# Side-chain swaps in a nanobody designed against a DUF3052 family protein

The surface this nanobody (VHH) covers is a helix, a neighbouring strand and the chain's C-terminal end on a DUF3052 family protein, of which the sequence shown may be one domain. All structures and binding outcomes here are computational estimates, and none has been measured.

Target: MTVARKMQIPDASTVVVLGAPADVDLEISGDCVVVSDPADAAQARAVVSFLVRAADLDDVAGPAISAAREDRLAWIAYPKARQLGTDLNRDVLAGLVEIRGARPVRSVSINGVWSALRFRPL

Starting nanobody: QVQLVESGGGLVQAGGSLRLSCAASGFTVSDHNMYWYRQAPGKEREWVAAIFSSGGSPRYADSVKGRFTISRDNAKNTVYLQMNSLKPEDTAVYYCNVYILGDDGEFIPYWGQGTQVTVSA

Predicted structure:
């Protein structure tokens, strides 16, 4: 199963991917339109933000949080324990997003370095 | 079986205090983020306070900052909401809430039945 299928990203859709490292492949279907401009996030079917530090949450994952609150497909990826100098883990990320109005609904592993949480409205 | 039971609600005059309790069973409260929500008549349910499993500082909605304190007693597996300087606007049913990750990667929300808080002028 591809990463995009684990992340429930539908075929033939617009996907905004923010902050993805060059070595991460989400295996998004070739019939999707994949863009990296946060200005496009308001109209995208799916938003995926890559976040390393809690302090950057609003800047990096704000578009994903907005998408989650509007019940569009929204993921925030974060490094697994001891990777990339992160101060995040699953519970820290889930709590910080919940107080901003979106609840966690699914957890997936992207690869050996990254996990992701899907969020929906409260 | 996961269960949350709220208690401690009641009628109180403005300026008064109440302490709500959320007794948990079927999971360990210190392993999870725990939340208080409230729902006033005719309004949507709104978040009030959070206490994190990571041990960081609790968080509060702006409308209750400085008046409410969330805490937990791990030996009793219980979360508390101390409510001081109560206002009529705090009148609501108060709910305790937790999200627990299942084996298939799905988070399952659990809610108590709620406890009524009524603040008279």
């Amino acid at each position: 199963m591809t990463v995009a299928r684990k992340m429930q990203i539908p075929d033939a859709s617009t996907v905004v991917v923010l902050g993805a490292p060059a070595d991460v492949d989400l295996e998004i279907s070739g019939d999707c339109v994949v863009v990296s401009d946060p200005a496009d996030a308001a109209q995208a079917r799916a938003v995926v933000s890559f976040l390393v530090r809690a302090a950057d949450l609003d800047d990096v994952a704000g578009p994903a949080i907005s998408a989650a609150r509007e019940d569009r497909l929204a993921w925030i990826a974060y490094p697994k324990a001891r990777q990339l100098g992160t101060d995040l883990n699953r519970d820290v990320l889930a709590g910080l997003v919940e107080i901003r109005g979106a609840r966690p609904v699914r957890s997936v592993s992207i690869n050996g370095v990254w996990s992701a949480l899907r969020f929906r409205p409260l | 079986q996961v269960q949350l039971v709220e208690s401690g609600g009641g009628l109180v005059q403005a300026g008064g205090s109440l302490r709500l309790s959320c007794a948990a069973s079927g999971f360990t409260v210190s392993d999870h983020n725990m939340y208080w929500y409230r729902q006033a008549p005719g309004k949507e349910r709104e978040w009030v306070a959070a206490i994190f499993s990571s041990g960081g500082s609790p968080r509060y909605a702006d409308s209750v900052k400085g008046r409410f304190t969330i805490s937990r007693d791990n030996a009793k597996n219980t979360v508390y909401l101390q409510m001081n300087s109560l206002k009529p606007e705090d009148t609501a049913v108060y709910y305790c809430n937790v999200y627990i990750l299942g084996d298939d990667g799905e988070f399952i929300p659990y809610w108590g039945q709620g406890t009524q808080v009524t603040v008279s002028a």

Residues are numbered sequentially along each chain, not by an antibody scheme. The target's helix runs from R90 to I99, and its strand from R103 to S107. Each step makes one swap in the reference, the best design so far, and is compared with it.

## 1. F52Y

Binder F52, in CDR2, rests against G95 of the target helix. With tyrosine here, the nanobody is a far poorer predicted binder, and the swap is dropped. The variant has no reliable modelled pose. Glycine leaves the helix backbone exposed to an aromatic ring, and the added hydroxyl may be hard to accommodate in such a close fit.

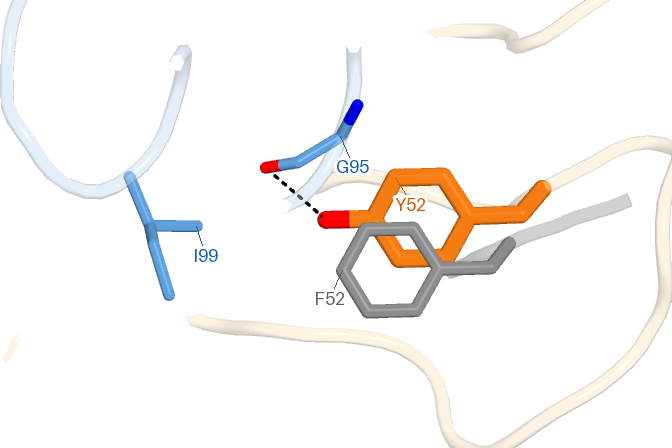
F52Y near target G95 and I99, with the old side chain in gray, the new one in orange and target residues in blue. The close-ups each come from a single predicted structure, whose polar contacts are dashed; the text counts only contacts that most of the models share.

## 2. D31K

In CDR1, binder D31 only grazes target D91. Reversing its charge gives a poorer predicted binder, so aspartate stays. The lysine is just as marginal a contact. A positive charge near D91 might seem attractive, but no salt bridge forms, and the contacts do not explain the loss.

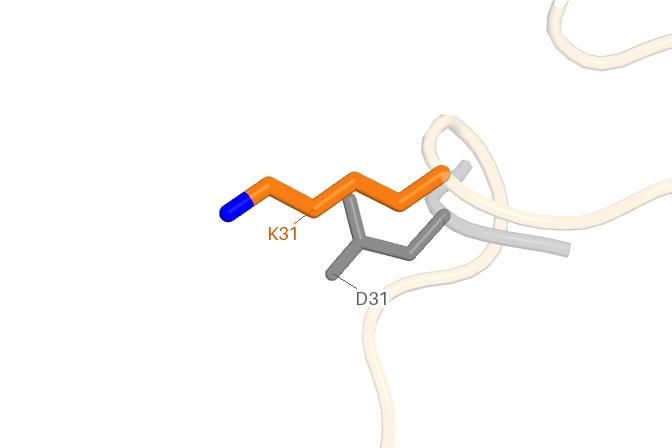
D31K, with no target residue close enough to be drawn.

## 3. G102R

Binder G102 lies in CDR3 and has no consistent contact with the target. The arginine variant is a better predicted binder and becomes the reference. R102 has no consistent contact either, so any benefit is probably indirect, perhaps from restricting a flexible loop or offsetting its acidic residues.

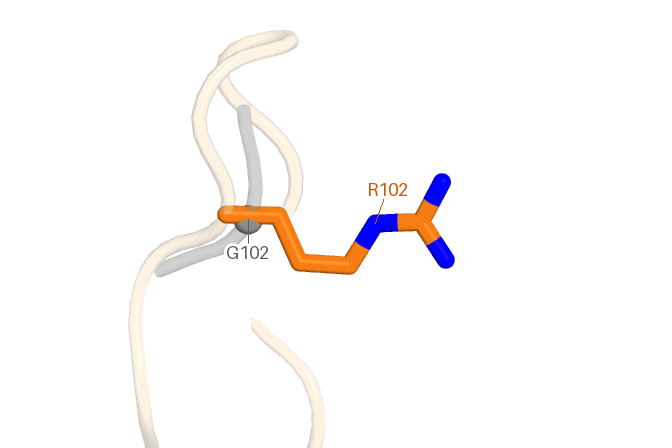
G102R, with no target residue near enough to show.

## 4. S57T

This swap adds a methyl group to binder S57, a CDR2 residue without lasting target contact. The result is a better predicted binder, and T57 joins R102 in the reference. Threonine also stays clear of the target, leaving the gain unexplained by contacts.

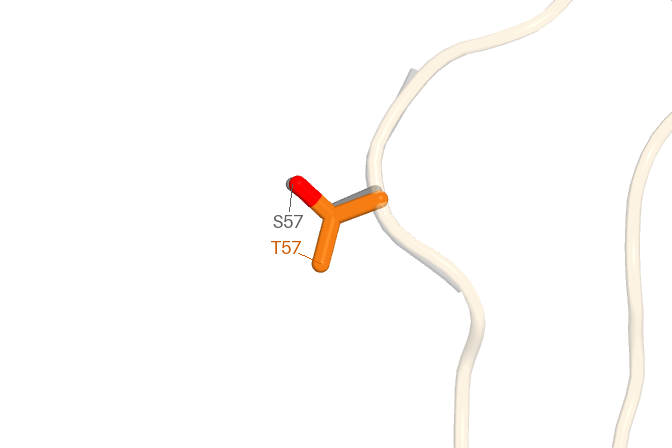
S57T, with no target residue within drawing range.

## 5. F52W

Tryptophan replaces the binder phenylalanine lying on target G95. It makes a poorer predicted binder and is not kept. W52 still lies on G95, though its larger ring may fit less neatly. Size alone cannot account for this position, because tyrosine is smaller yet costs more. The plain, nonpolar ring of phenylalanine seems the best match.

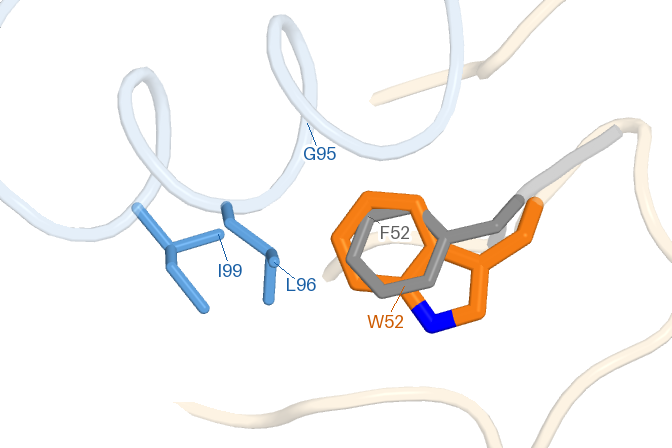
F52W beside target G95, L96 and I99.

## 6. N33D

Binder N33, in CDR1, touches target D91 and hydrogen-bonds to its backbone. The aspartate variant is a much poorer predicted binder and is discarded. It cannot be placed on the target with confidence. Aspartate keeps asparagine's shape but cannot donate a side-chain hydrogen bond, and it probably also repels the acidic D91.

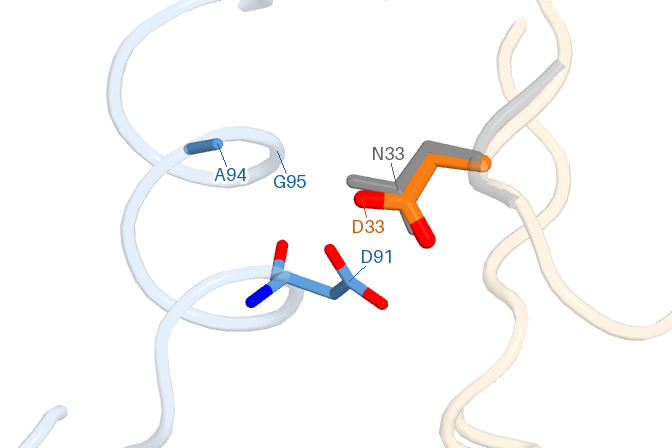
N33D, laid onto the earlier design's pose, with target D91, A94 and G95.

## 7. S53P

From CDR2, binder S53 hydrogen-bonds to target D91. Proline yields a far poorer predicted binder, and serine is retained. P53 touches D91 without bonding to it, and binder Y99 loses its hydrogen bond to target E98. Proline has neither a hydroxyl nor a backbone NH to offer, and its rigid ring may also shift how the nanobody sits.

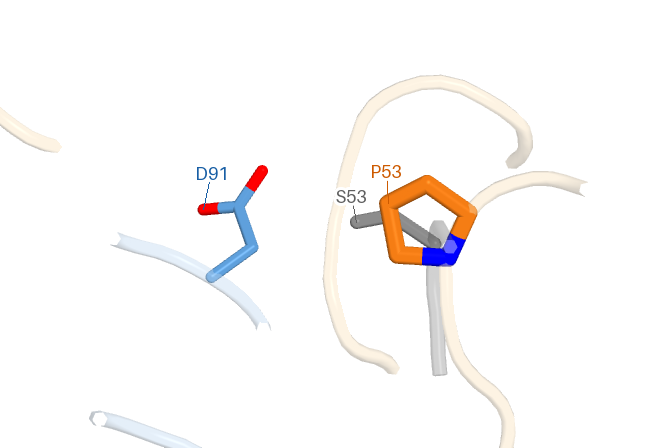
S53P next to target D91.

## 8. Y99W

Binder Y99, in CDR3, hydrogen-bonds to target E98 and nestles against E98, R103 and P104. The tryptophan variant is a much poorer predicted binder, so the reference stands. No trustworthy pose emerges. Tyrosine probably suits this junction of helix and strand because it combines a flat ring with a well-placed hydroxyl, a geometry the bulkier indole cannot copy.

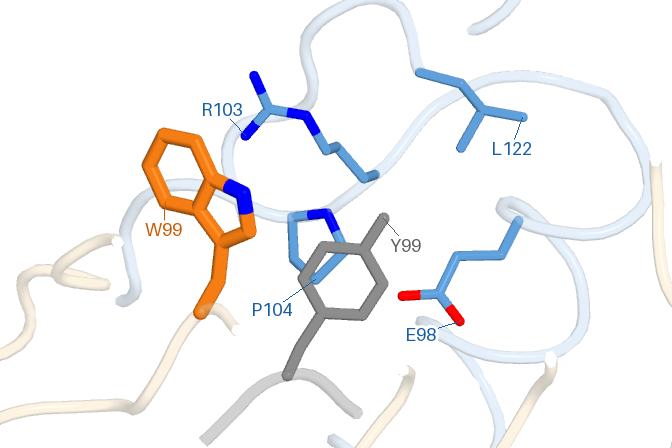
Y99W among target E98, R103, P104 and L122.

## 9. N33G

Here binder N33 gives up the side chain that bonds to the backbone of target D91. A far poorer predicted binder results, and the swap is rejected.

G33 hydrogen-bonds to D91 through its own backbone, but the surrounding contacts rearrange. Binder F52 moves from target G95 to D91, binder Y35 picks up G95, and binder Y37 packs against target E98. The bond from binder Y99 to E98 is lost. Together with N33D, this suggests that the neutral amide helps seat the nanobody on the helix.

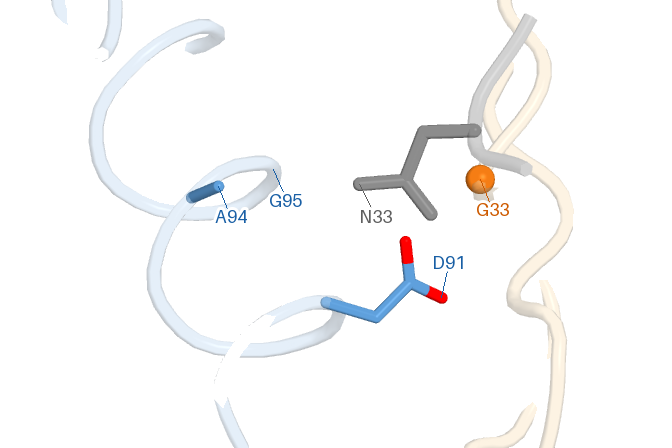
N33G with target D91, A94 and G95.

## 10. G105F

Binder G105, in CDR3, forms a backbone-to-backbone hydrogen bond with target S107. With phenylalanine, the design is a poorer predicted binder, and glycine stays. The bond to S107 survives, but neighbouring binder D104 loses its backbone hydrogen bond to target R106. The loop may need glycine's conformational freedom to make both.

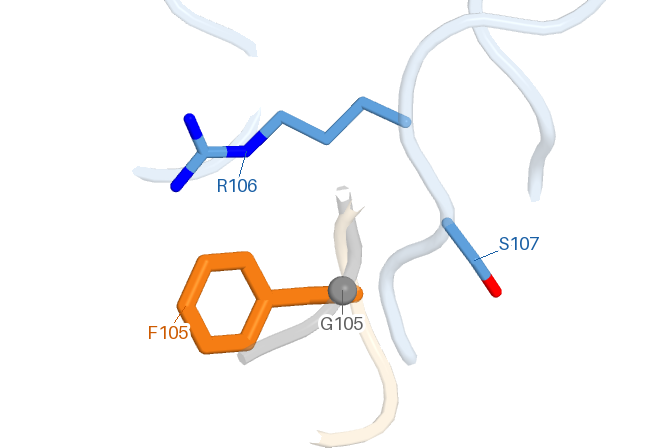
G105F alongside target R106 and S107.

## 11. G105K

Lysine now replaces the same binder glycine paired with target S107. This variant is a far poorer predicted binder and is also set aside. Again the S107 bond holds while the D104 bond to target R106 disappears, and binder Y99 additionally loses its bond to target E98. Both side chains seem to disturb the loop, and lysine may add repulsion from R106.

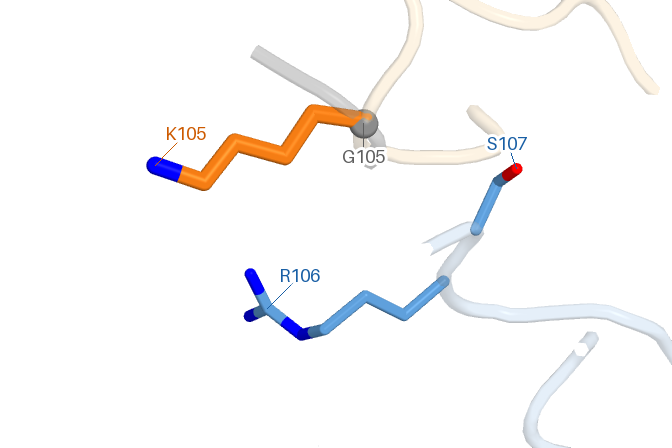
G105K alongside target R106 and S107.

## 12. F107A

Binder F107, in CDR3, packs against target R90, P104, V105, R106 and L117, and its backbone hydrogen-bonds to that of V105. Trimming it to alanine produces a much poorer predicted binder, so F107 remains. The modelled pose is no longer dependable. Alanine could in principle keep the backbone bond, which suggests that the ring's broad nonpolar contact is what anchors the loop.

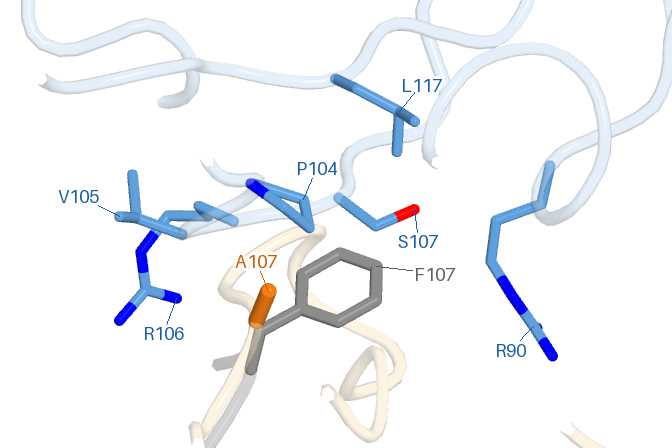
F107A, laid onto the earlier design's pose, with target R90, P104, V105, R106, S107 and L117.

## 13. N97R

At the base of CDR3, binder N97 lightly brushes target E98. Arginine makes the nanobody a far better predicted binder, and R97 enters the reference. It only skims target R103, while binder F52 gains a contact with target L96. A positive charge near E98, or a subtle reseating on the helix, could contribute. However, no salt bridge appears, and the contacts do not fully explain so large a gain.

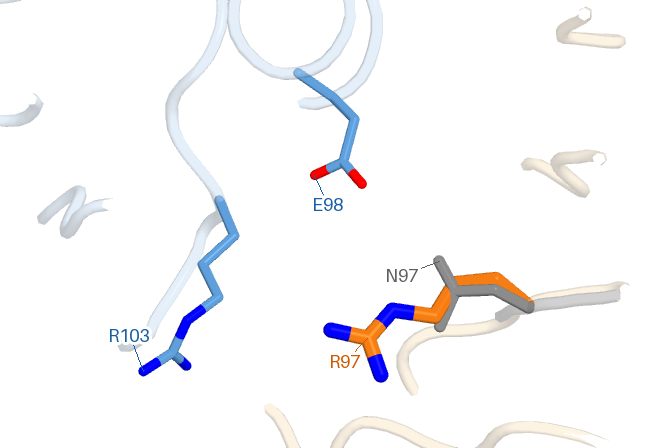
N97R near target E98 and R103.

## 14. H32R

Binder H32, in CDR1, makes only glancing contact with target D91. The arginine variant is a comparable predicted binder, and histidine is kept. R32 comes close to the like-charged target R90, which may cancel any attraction to D91.

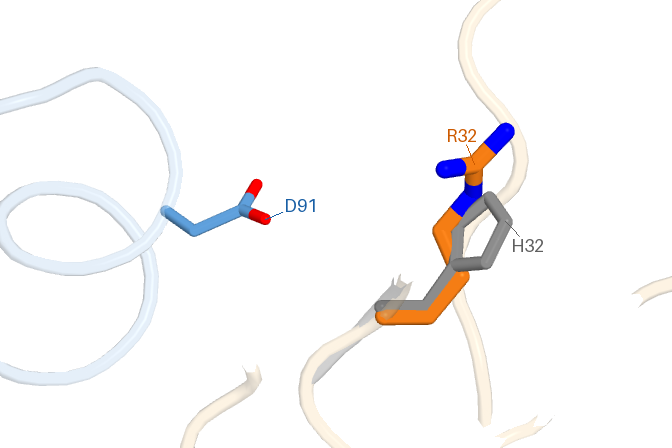
H32R near target D91.

## 15. T57S

This swap returns binder T57, which has no regular target contact, to serine. The variant is neither a better nor a poorer predicted binder to any clear degree, and T57 stays. Serine again makes no regular contact. The gain in step 4 therefore looks uncertain, or depends on a background without R97.

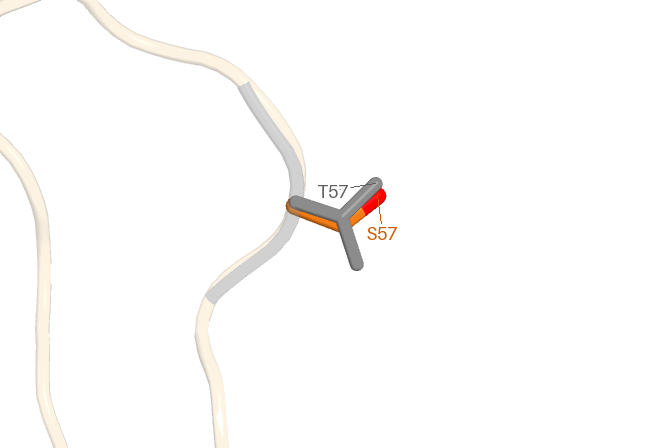
T57S, with no target residue close enough to be drawn.

## The resulting design

The best design carries S57T/N97R/G102R. It is a far better predicted binder than the starting nanobody, and its interface is modelled with confidence.

Final nanobody: QVQLVESGGGLVQAGGSLRLSCAASGFTVSDHNMYWYRQAPGKEREWVAAIFSSGGTPRYADSVKGRFTISRDNAKNTVYLQMNSLKPEDTAVYYCRVYILRDDGEFIPYWGQGTQVTVSA

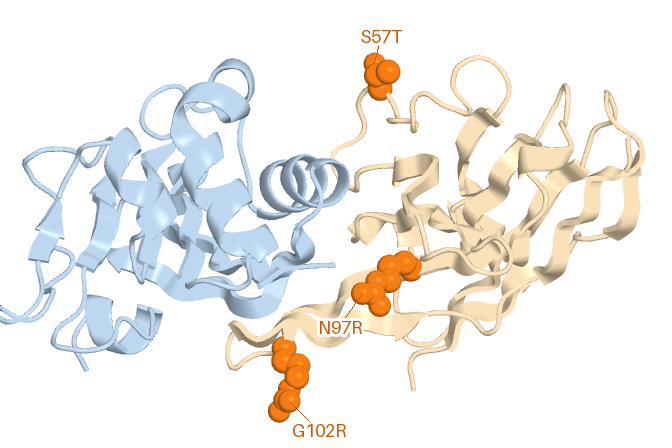
The whole final complex, with the target in pale blue, the binder in pale orange and side chains that differ from the start as orange spheres.

## What this target wants from a binder

Along the target helix, the predictions favor neutral hydrogen-bond donors facing D91, supplied by binder N33 and S53, and a phenylalanine at binder position 52 over G95 and L96. Target E98 takes hydrogen bonds from binder Y99 and Y37. Binder Y35, W47, R59 and L101 also contact the helix, but these and Y37 are untested by swaps.

Along the strand, the predictions favor backbone pairing with target V105 and S107, a flexible glycine at binder position 105, and the ring of F107 against the patch around target P104 and L117.

The swaps to avoid in the binder are larger aromatics at 52 or 99, aspartate or glycine at 33, proline at 53, bulky side chains at 105, alanine at 107 and lysine at 31. The predicted gains lie outside the main contacts, most clearly with arginine at 97 and then at 102. Positive charge is not favored everywhere, as positions 31, 32 and 105 show.